# Reading side-chain changes in a nanobody against a DUF3253 protein

The surface this nanobody covers on its target, a bacterial DUF3253 domain-containing protein, takes in one face of a helix, a short strand with its flanking loops, and a proline-containing stretch that leads into the C-terminal tail.

Target sequence: MTGPHAQAVYLSAMTPTDEEIAQMLLQLARSRGPGKTFCPSEAARALTSDWRPLMPRIRDVAAALPLIATQKGIPVDPVNARGPIRLRLAPDPDQGRRASRG

Starting nanobody: EVQLVESGGGLVQPGGSLRLSCAASGFVLSFYYMSWVRQAPGKGLEWIGRINIEGKASYNPSLKSLVTISRDNSKNTLYLQMNSLRAEDTATYYCAKEVFIQRGGGGGYYMDYWGQGTTVTVSS

The predicted pose of the binder on its target:
């Protein structure tokens, strides 16, 4: 008696993509709400159990998103700042951005 | 590769309506602020409006009664609805991706990629 053998589809869930990192960072920022911060390690821990090696990529991805990084409430560069940072949604711009250069 | 392709332009009579599309590829459109900008013949660039990552739009005050910006995340596509068009709305319309660059104690938004534009002509 032979039945069909279902092929298992294996997903690479152990190494998150930059898109998955960005999605998680923005989801955390939105769920916290305006003016509230979260630690970037929350995104890493949500994505993988061995999260510490992911932290430099988390910071690189965050630098391209509309997020503000702070230390003790002071804005810092999320890539180059020494020590722990906090992230939050950047405020909506209140000025229109015109393409300069004519 | 990042690519933005505008479409939906053409000839329309005064008082008419038109919906422009901006198909994005190479990035997830809803992760970034996106803008519409136009350039009338012989004039400079004019910012129309922006949609944020939450889907909330903001507009140039001089245009806000005439335009609506929306997006469809499942199609990775941005839209510009224009109503009550007039001859002065004749222009090439561009969509642009914004990037936030944080430096030291502050940051700002910059347009790092543009489409080639779609031309709207409003003529009686």
């Amino acid at each position: 008696m032979t039945g069909p053998h279902a092929q298992a589809v294996y997903l690479s869930a152990m190494t998150p993509t930059d898109e998955e990192i960005a999605q998680m960072l923005l989801q955390l920022a939105r769920s916290r709400g305006p003016g509230k911060t979260f630690c970037p390690s929350e995104a890493a821990r949500a994505l993988t159990s061995d999260w510490r090696p992911l932290m430099p990529r988390i910071r690189d991805v965050a630098a391209a998103l509309p997020l503000i990084a702070t230390q003790k409430g002071i804005p810092v560069d999320p890539v180059n700042a020494r020590g722990p940072i906090r992230l939050r949604l950047a405020p909506d711009p209140d000025q229109g951005r015109r393409a300069s250069r004519g | 590769e990042v690519q933005l392709v505008e479409s939906g332009g053409g000839l329309v009579q005064p008082g008419g309506s038109l919906r422009l599309s901006c198909a994005a590829s190479g990035f997830v459109l809803s992760f970034y602020y996106m803008s519409w900008v136009r350039q009338a013949p012989g004039k400079g660039l004019e910012w129309i409006g922006r949609i944020n990552i939450e889907g909330k739009a903001s507009y140039n005050p001089s245009l806000k009664s005439l335009v609506t910006i929306s997006r469809d995340n499942s199609k990775n596509t941005l839209y510009l609805q224009m109503n009550s068009l007039r001859a002065e709305d004749t222009a090439t319309y561009y969509c642009a991706k914004e990037v936030f660059i944080q430096r030291g104690g502050g940051g700002g938004y910059y347009m790092d990629y543009w489409g080639q534009g779609t031309t709207v002509t409003v003529s009686s």

Residues are numbered sequentially along each chain, not by an antibody scheme. At the start, the binder's CDR1 lies against the target helix from E19 to L26, while binder Y33, CDR2 and CDR3 gather around target P66, I68 and P93. Framework residues meet the target's tail.

All structures here are modelled, and every effect on binding comes from a calculation rather than a measurement. Each mutant is built on, and compared with, the best design so far, called the template.

## 1. Positions 52 and 110

The first mutant changes N to Y at position 52 in CDR2 and Y to A at position 110 in CDR3, and the predicted effect is strongly negative. In the template, N52 only grazes target D92, and Y110 does the same with target R97. The mutant cannot be placed reliably on the target, and this pairing alone does not show which change is responsible.

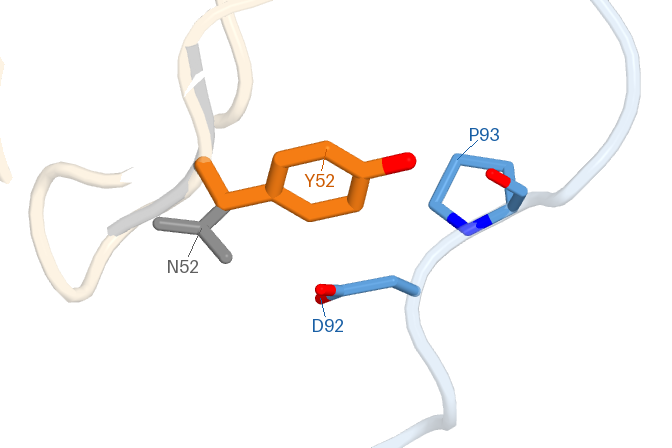
N to Y at position 52 near target D92 and P93, with the mutant laid onto the template's pose; the old side chain is gray, the new one orange and target residues blue. These views use one predicted model apiece and draw its polar contacts as dashes; the description keeps to bonds found in a majority of the models.

## 2. Position 105

Changing G to Y at position 105 in CDR3 leaves predicted binding about the same. The glycine hardly reaches target P75, whereas tyrosine rests against both I74 and P75. Elsewhere, binder L45 and I53 lose contact with target A99 and P66, respectively, and binder Y109 loses its backbone hydrogen bond to target R97. Gains and losses may cancel, and the template keeps glycine.

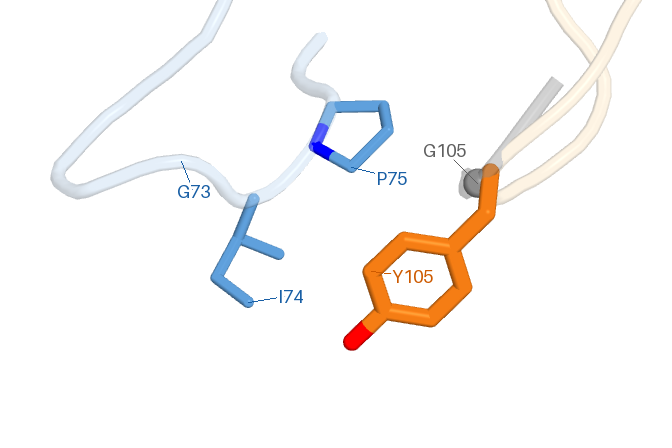
G to Y at position 105 beside target G73, I74 and P75, with the template laid onto the mutant's pose.

## 3. Position 28

With V to T at position 28 in CDR1, the predicted effect is neutral. Valine leans on target E19, and the similarly sized threonine hydrogen-bonds to it instead. A new hydrogen bond may bring little when both partners could otherwise bond to water. V28 stays.

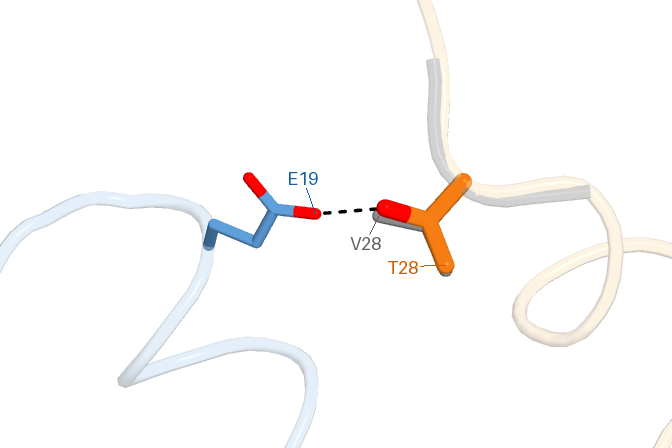
V to T at position 28, next to target E19.

## 4. Positions 100 and 109

This mutant combines two CDR3 changes, F to L at position 100 and Y to W at position 109, and is predicted to bind more tightly. F100 sits against target P66, I68 and A90, while leucine makes only light contacts in that area. W109 retains the tyrosine's contacts with target P66 and P93 and adds A90, though the backbone hydrogen bond to R97 goes.

Neighbors adjust too. Binder Y33 gains a hydrogen bond to the backbone of target A90, and binder Q102 trades its bond to the backbone of target V76 for one to L67, while also meeting P78. The broader indole plausibly suits the proline-rich surface, with leucine making room, but neither change is isolated. Both enter the template.

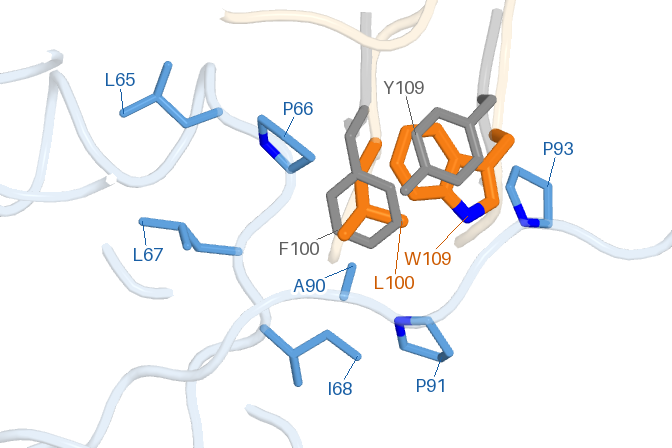
F to L at position 100 and Y to W at position 109, among target P66, I68, A90 and P93.

## 5. Position 102

Weaker binding is predicted for Q to N at position 102 in CDR3. Glutamine hydrogen-bonds to the backbone of target L67 and A69 and lies against I68 and P78. Asparagine carries the same amide but merely skims these residues, probably because it is one methylene too short to reach the strand. The template retains Q102.

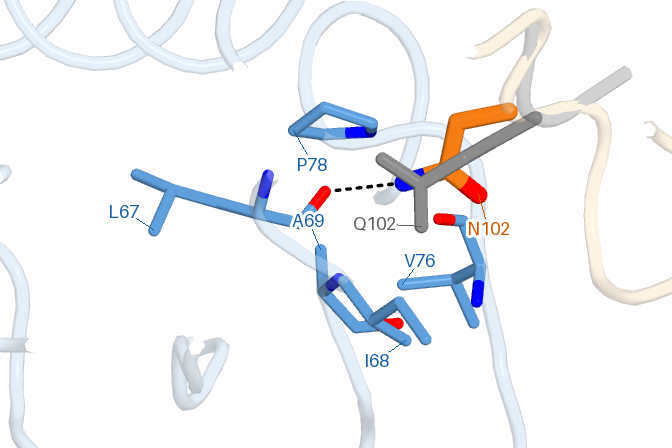
Q to N at position 102, facing target L67, I68, A69, V76 and P78.

## 6. Position 52

Made alone, N to Y at position 52 has a strongly negative predicted effect. In the current template, N52 hydrogen-bonds to target D92; with tyrosine, no dependable model of the complex emerges. The ring may be too bulky for this spot. This change could account for the first mutant's result, although that does not clear the alanine at position 110. N52 is kept.

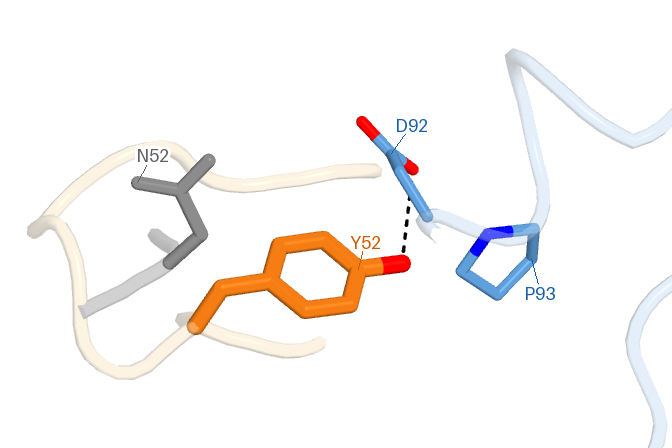
N to Y at position 52, close to target D92 and P93.

## 7. Positions 100 and 109

A mutant carrying L to F at position 100 and W to L at position 109 is predicted to bind far more weakly, and is set aside. The template's W109 spans target P66, A90 and P93, with L100 in light contact nearby, but the mutant's placement is too uncertain to describe. Since it differs from the starting nanobody only by having leucine instead of tyrosine at 109, the missing aromatic ring is the likely cause.

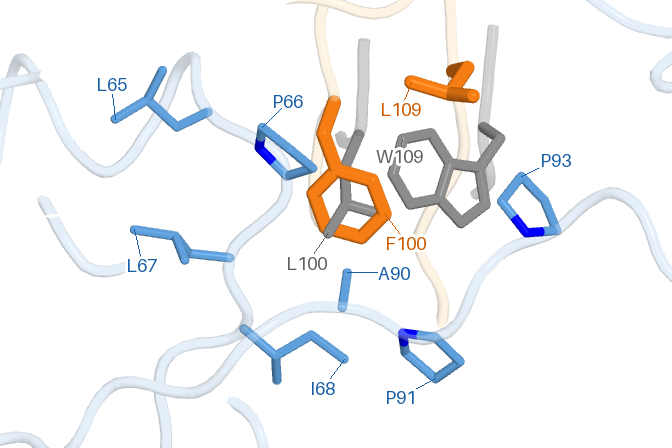
L to F at position 100 and W to L at position 109, with target P66, I68, A90 and P93.

## 8. Position 31

The predicted effect of F to L at position 31 in CDR1 is strongly negative. Phenylalanine lies along the target helix, across E19, A22, Q23 and L26. The leucine mutant yields no trustworthy arrangement of the two proteins, which suggests that hydrophobicity alone cannot replace a broad, flat ring here. F31 remains.

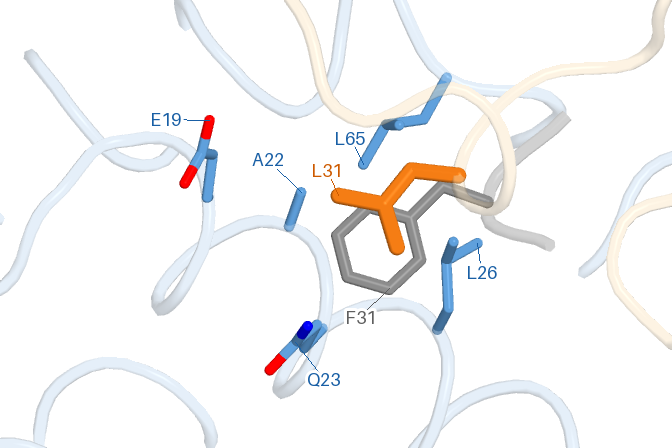
F to L at position 31, against target E19, A22, Q23, L26 and L65.

## 9. Position 100

After L to V at position 100, the nanobody is predicted to bind more weakly. Both side chains make glancing contacts with target A63, I68 and A90, but with valine, binder Q102 loses its hydrogen bond to the backbone of target L67. The shorter, beta-branched residue may shift the loop and so disturb a neighbor. Leucine stays in the template.

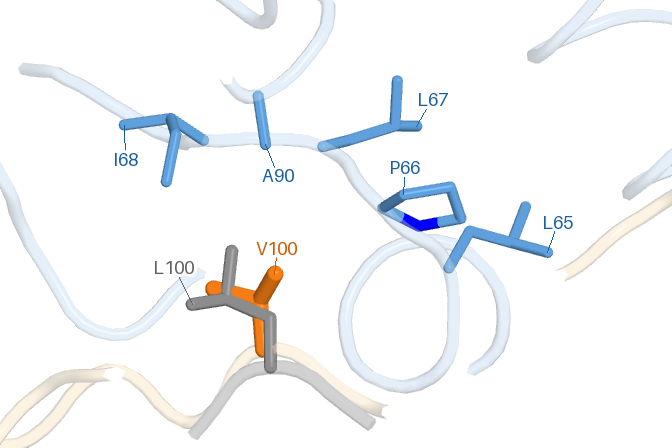
L to V at position 100, near target P66, L67, I68 and A90.

## 10. Position 50

Changing R to Y at position 50 in CDR2 has a positive predicted effect. Arginine contacts target P93, while tyrosine covers both D92 and P93. Although a positive charge might seem a natural partner for the aspartate, arginine forms no salt bridge there, and an aromatic face appears to fit this proline-containing loop better. Y50 joins the template.

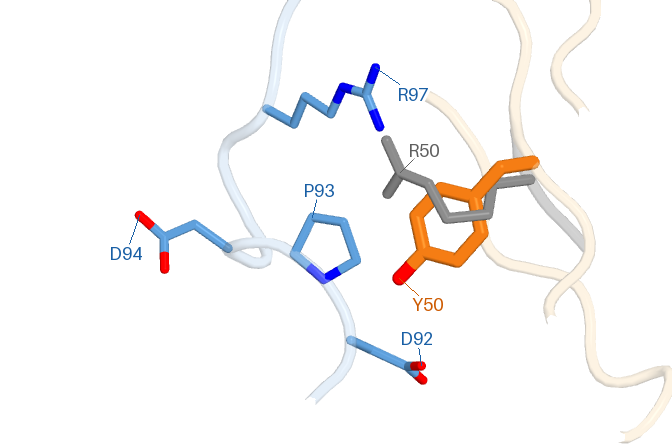
R to Y at position 50, alongside target D92, P93, D94 and R97.

## 11. Position 52

With N to K at position 52, the mutant is predicted to bind far more weakly. Lysine replaces asparagine's hydrogen bond to target D92 with a salt bridge, but binder Y33 loses both its hydrogen bond and its packing with that same aspartate. The long, charged side chain seems to gain its partner at a neighbor's expense, and it is not adopted.

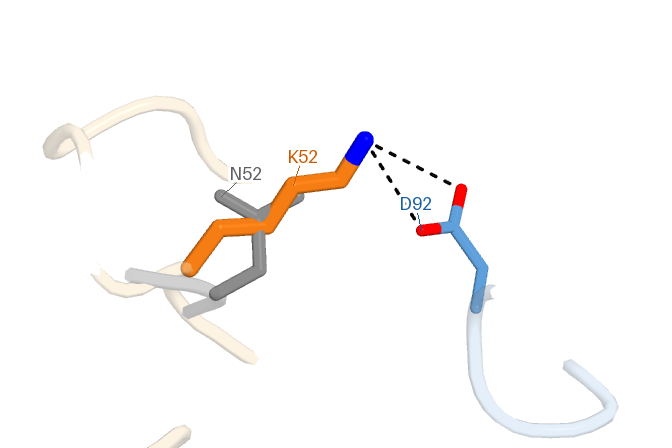
N to K at position 52, with target D92.

## 12. Position 52

For N to H at position 52, the predicted effect is strongly negative. Histidine only brushes target D92, giving up asparagine's hydrogen bond. Binder Y50 picks up a bond to D92, while binder I53 loses contact with target R30. Tyrosine, lysine and histidine are all larger than asparagine, so the site probably needs a compact polar residue. The template is unchanged.

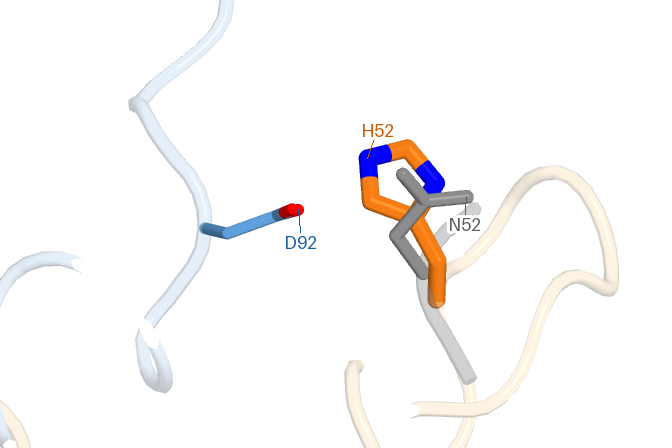
N to H at position 52, beside target D92.

## 13. Position 53

Changing I to L at position 53 in CDR2 gives a mutant predicted to bind more weakly. Isoleucine touches both target R30 and P66, whereas leucine keeps only P66. As the two are isomers, branching presumably decides whether the side chain can bridge helix and loop. I53 is retained.

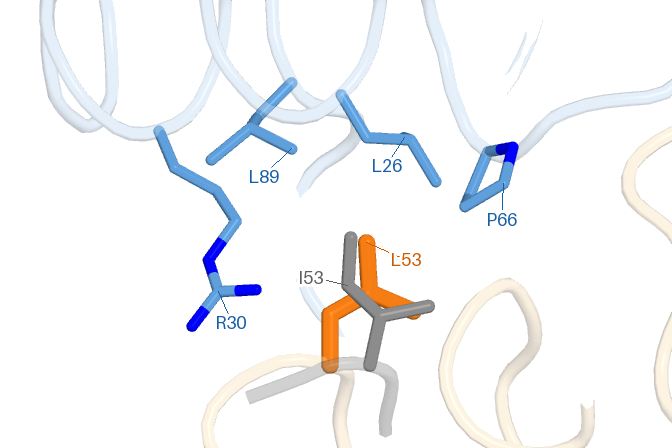
I to L at position 53, amid target L26, R30, P66 and L89.

## 14. Position 107

Tighter binding is predicted for G to Y at position 107 in CDR3. Glycine has no lasting contact with the target, but tyrosine settles against target I68 and P91. In addition, binder L45 gains contacts with target A99 and S100, and binder Y50 hydrogen-bonds to the backbone of target P93. Unlike the tyrosine at 105, this ring appears to cover nonpolar surface without costing other contacts. Y107 is carried forward.

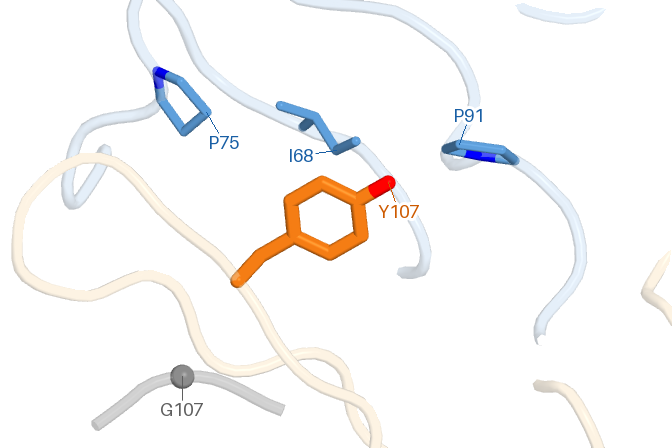
G to Y at position 107, by target I68, P75 and P91.

## 15. Position 31

The change F to Y at position 31 has a negative predicted effect. Tyrosine still meets target A22, Q23 and L26 but loses E19, and binder L45 parts from target A99. The added hydroxyl may nudge the ring out of its preferred seat on the helix. The template keeps phenylalanine.

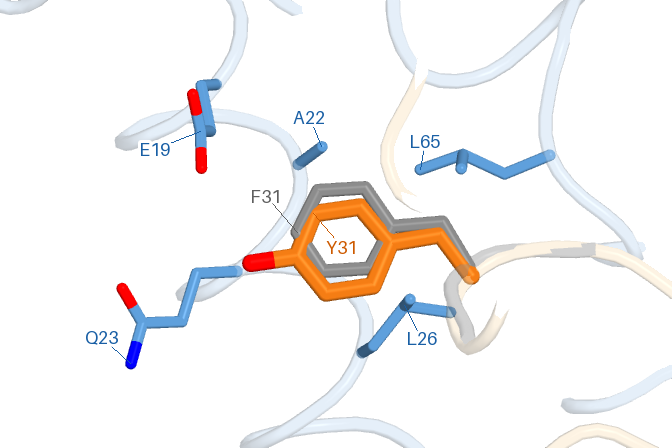
F to Y at position 31, with target E19, A22, Q23, L26 and L65.

## 16. Positions 50 and 110

Together, Y to R at position 50 and Y to A at position 110 give a mutant predicted to bind far more weakly. Arginine still touches target P93, but lacks tyrosine's contact with D92 and its hydrogen bond to the P93 backbone. Binder L45 and W47 lose contacts with the target's tail, and new bonds from binder Y33 and G105 to the target backbone apparently do not compensate.

Mutant 10 suggests that the reversal at 50 contributes. Neither residue at 110 holds a steady target contact, so any cost there would be indirect, perhaps through the shape of CDR3. Neither change is kept.

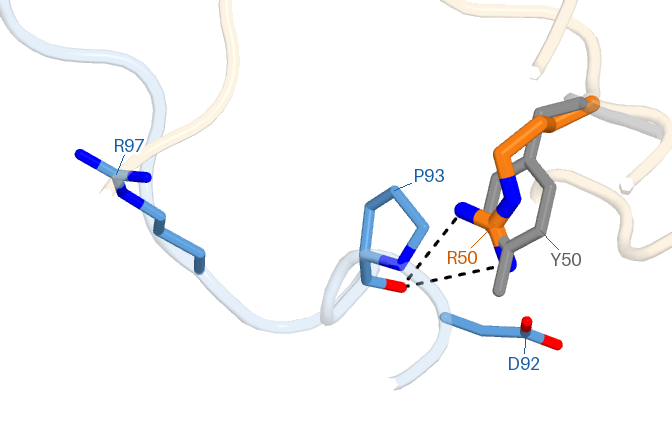
Y to R at position 50, near target D92, P93 and R97.

## 17. Position 30

Predicted binding is essentially unchanged by S to D at position 30 in CDR1. Neither side chain engages the target consistently, so the added charge probably has little to act on. Serine stays.

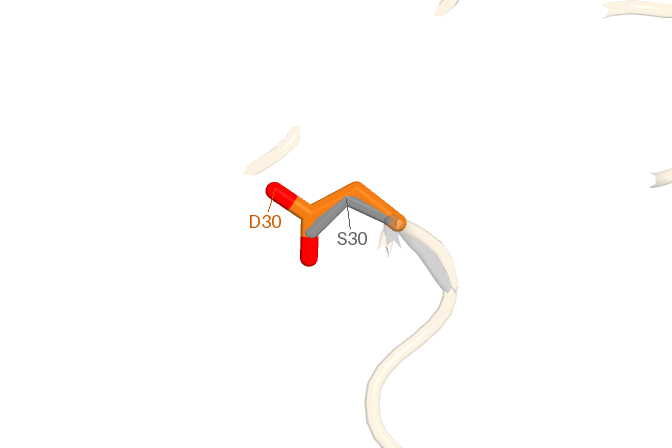
S to D at position 30, with no target residue near enough to be drawn.

## The resulting design and what the target favors

The best design overall is mutant 14, which is predicted to bind far more tightly than the starting nanobody. It carries R to Y at position 50, F to L at position 100, G to Y at position 107 and Y to W at position 109.

Final nanobody: EVQLVESGGGLVQPGGSLRLSCAASGFVLSFYYMSWVRQAPGKGLEWIGYINIEGKASYNPSLKSLVTISRDNSKNTLYLQMNSLRAEDTATYYCAKEVLIQRGGGYGWYMDYWGQGTTVTVSS

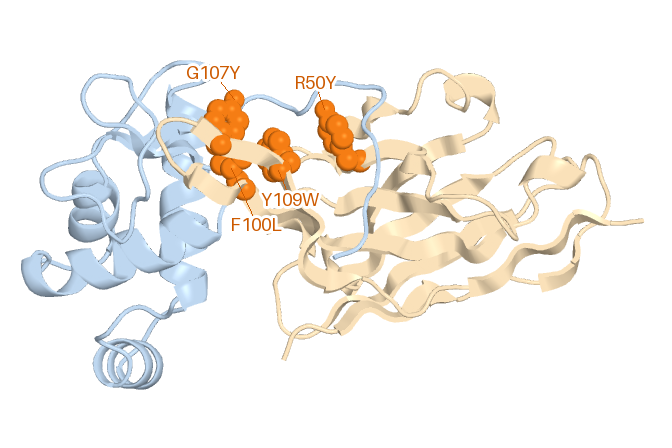
The whole final complex, with the target in pale blue, the binder in pale orange and side chains that differ from the start as orange spheres.

The predictions favor aromatic rings over the target's prolines: binder Y33 and W109 on target P66 and P93, binder Y50 on target D92 and P93, and binder Y107 on target I68 and P91. On the helix, they prefer phenylalanine at binder position 31 to either leucine or tyrosine. Aliphatic shape matters as well, with isoleucine preferred to leucine at 53, and leucine to valine at 100.

The favored polar residues have just the right reach. Binder Q102 is long enough to bond to the backbone of target L67 and A69, and the compact binder N52 shares target D92 with binder Y33. The changes tried at binder positions 28, 30 and 105 make little predicted difference. The predictions argue against larger residues at 52, even one that forms a salt bridge, against a shorter amide at 102, and against giving up the ring at 31, 50 or, most likely, 109.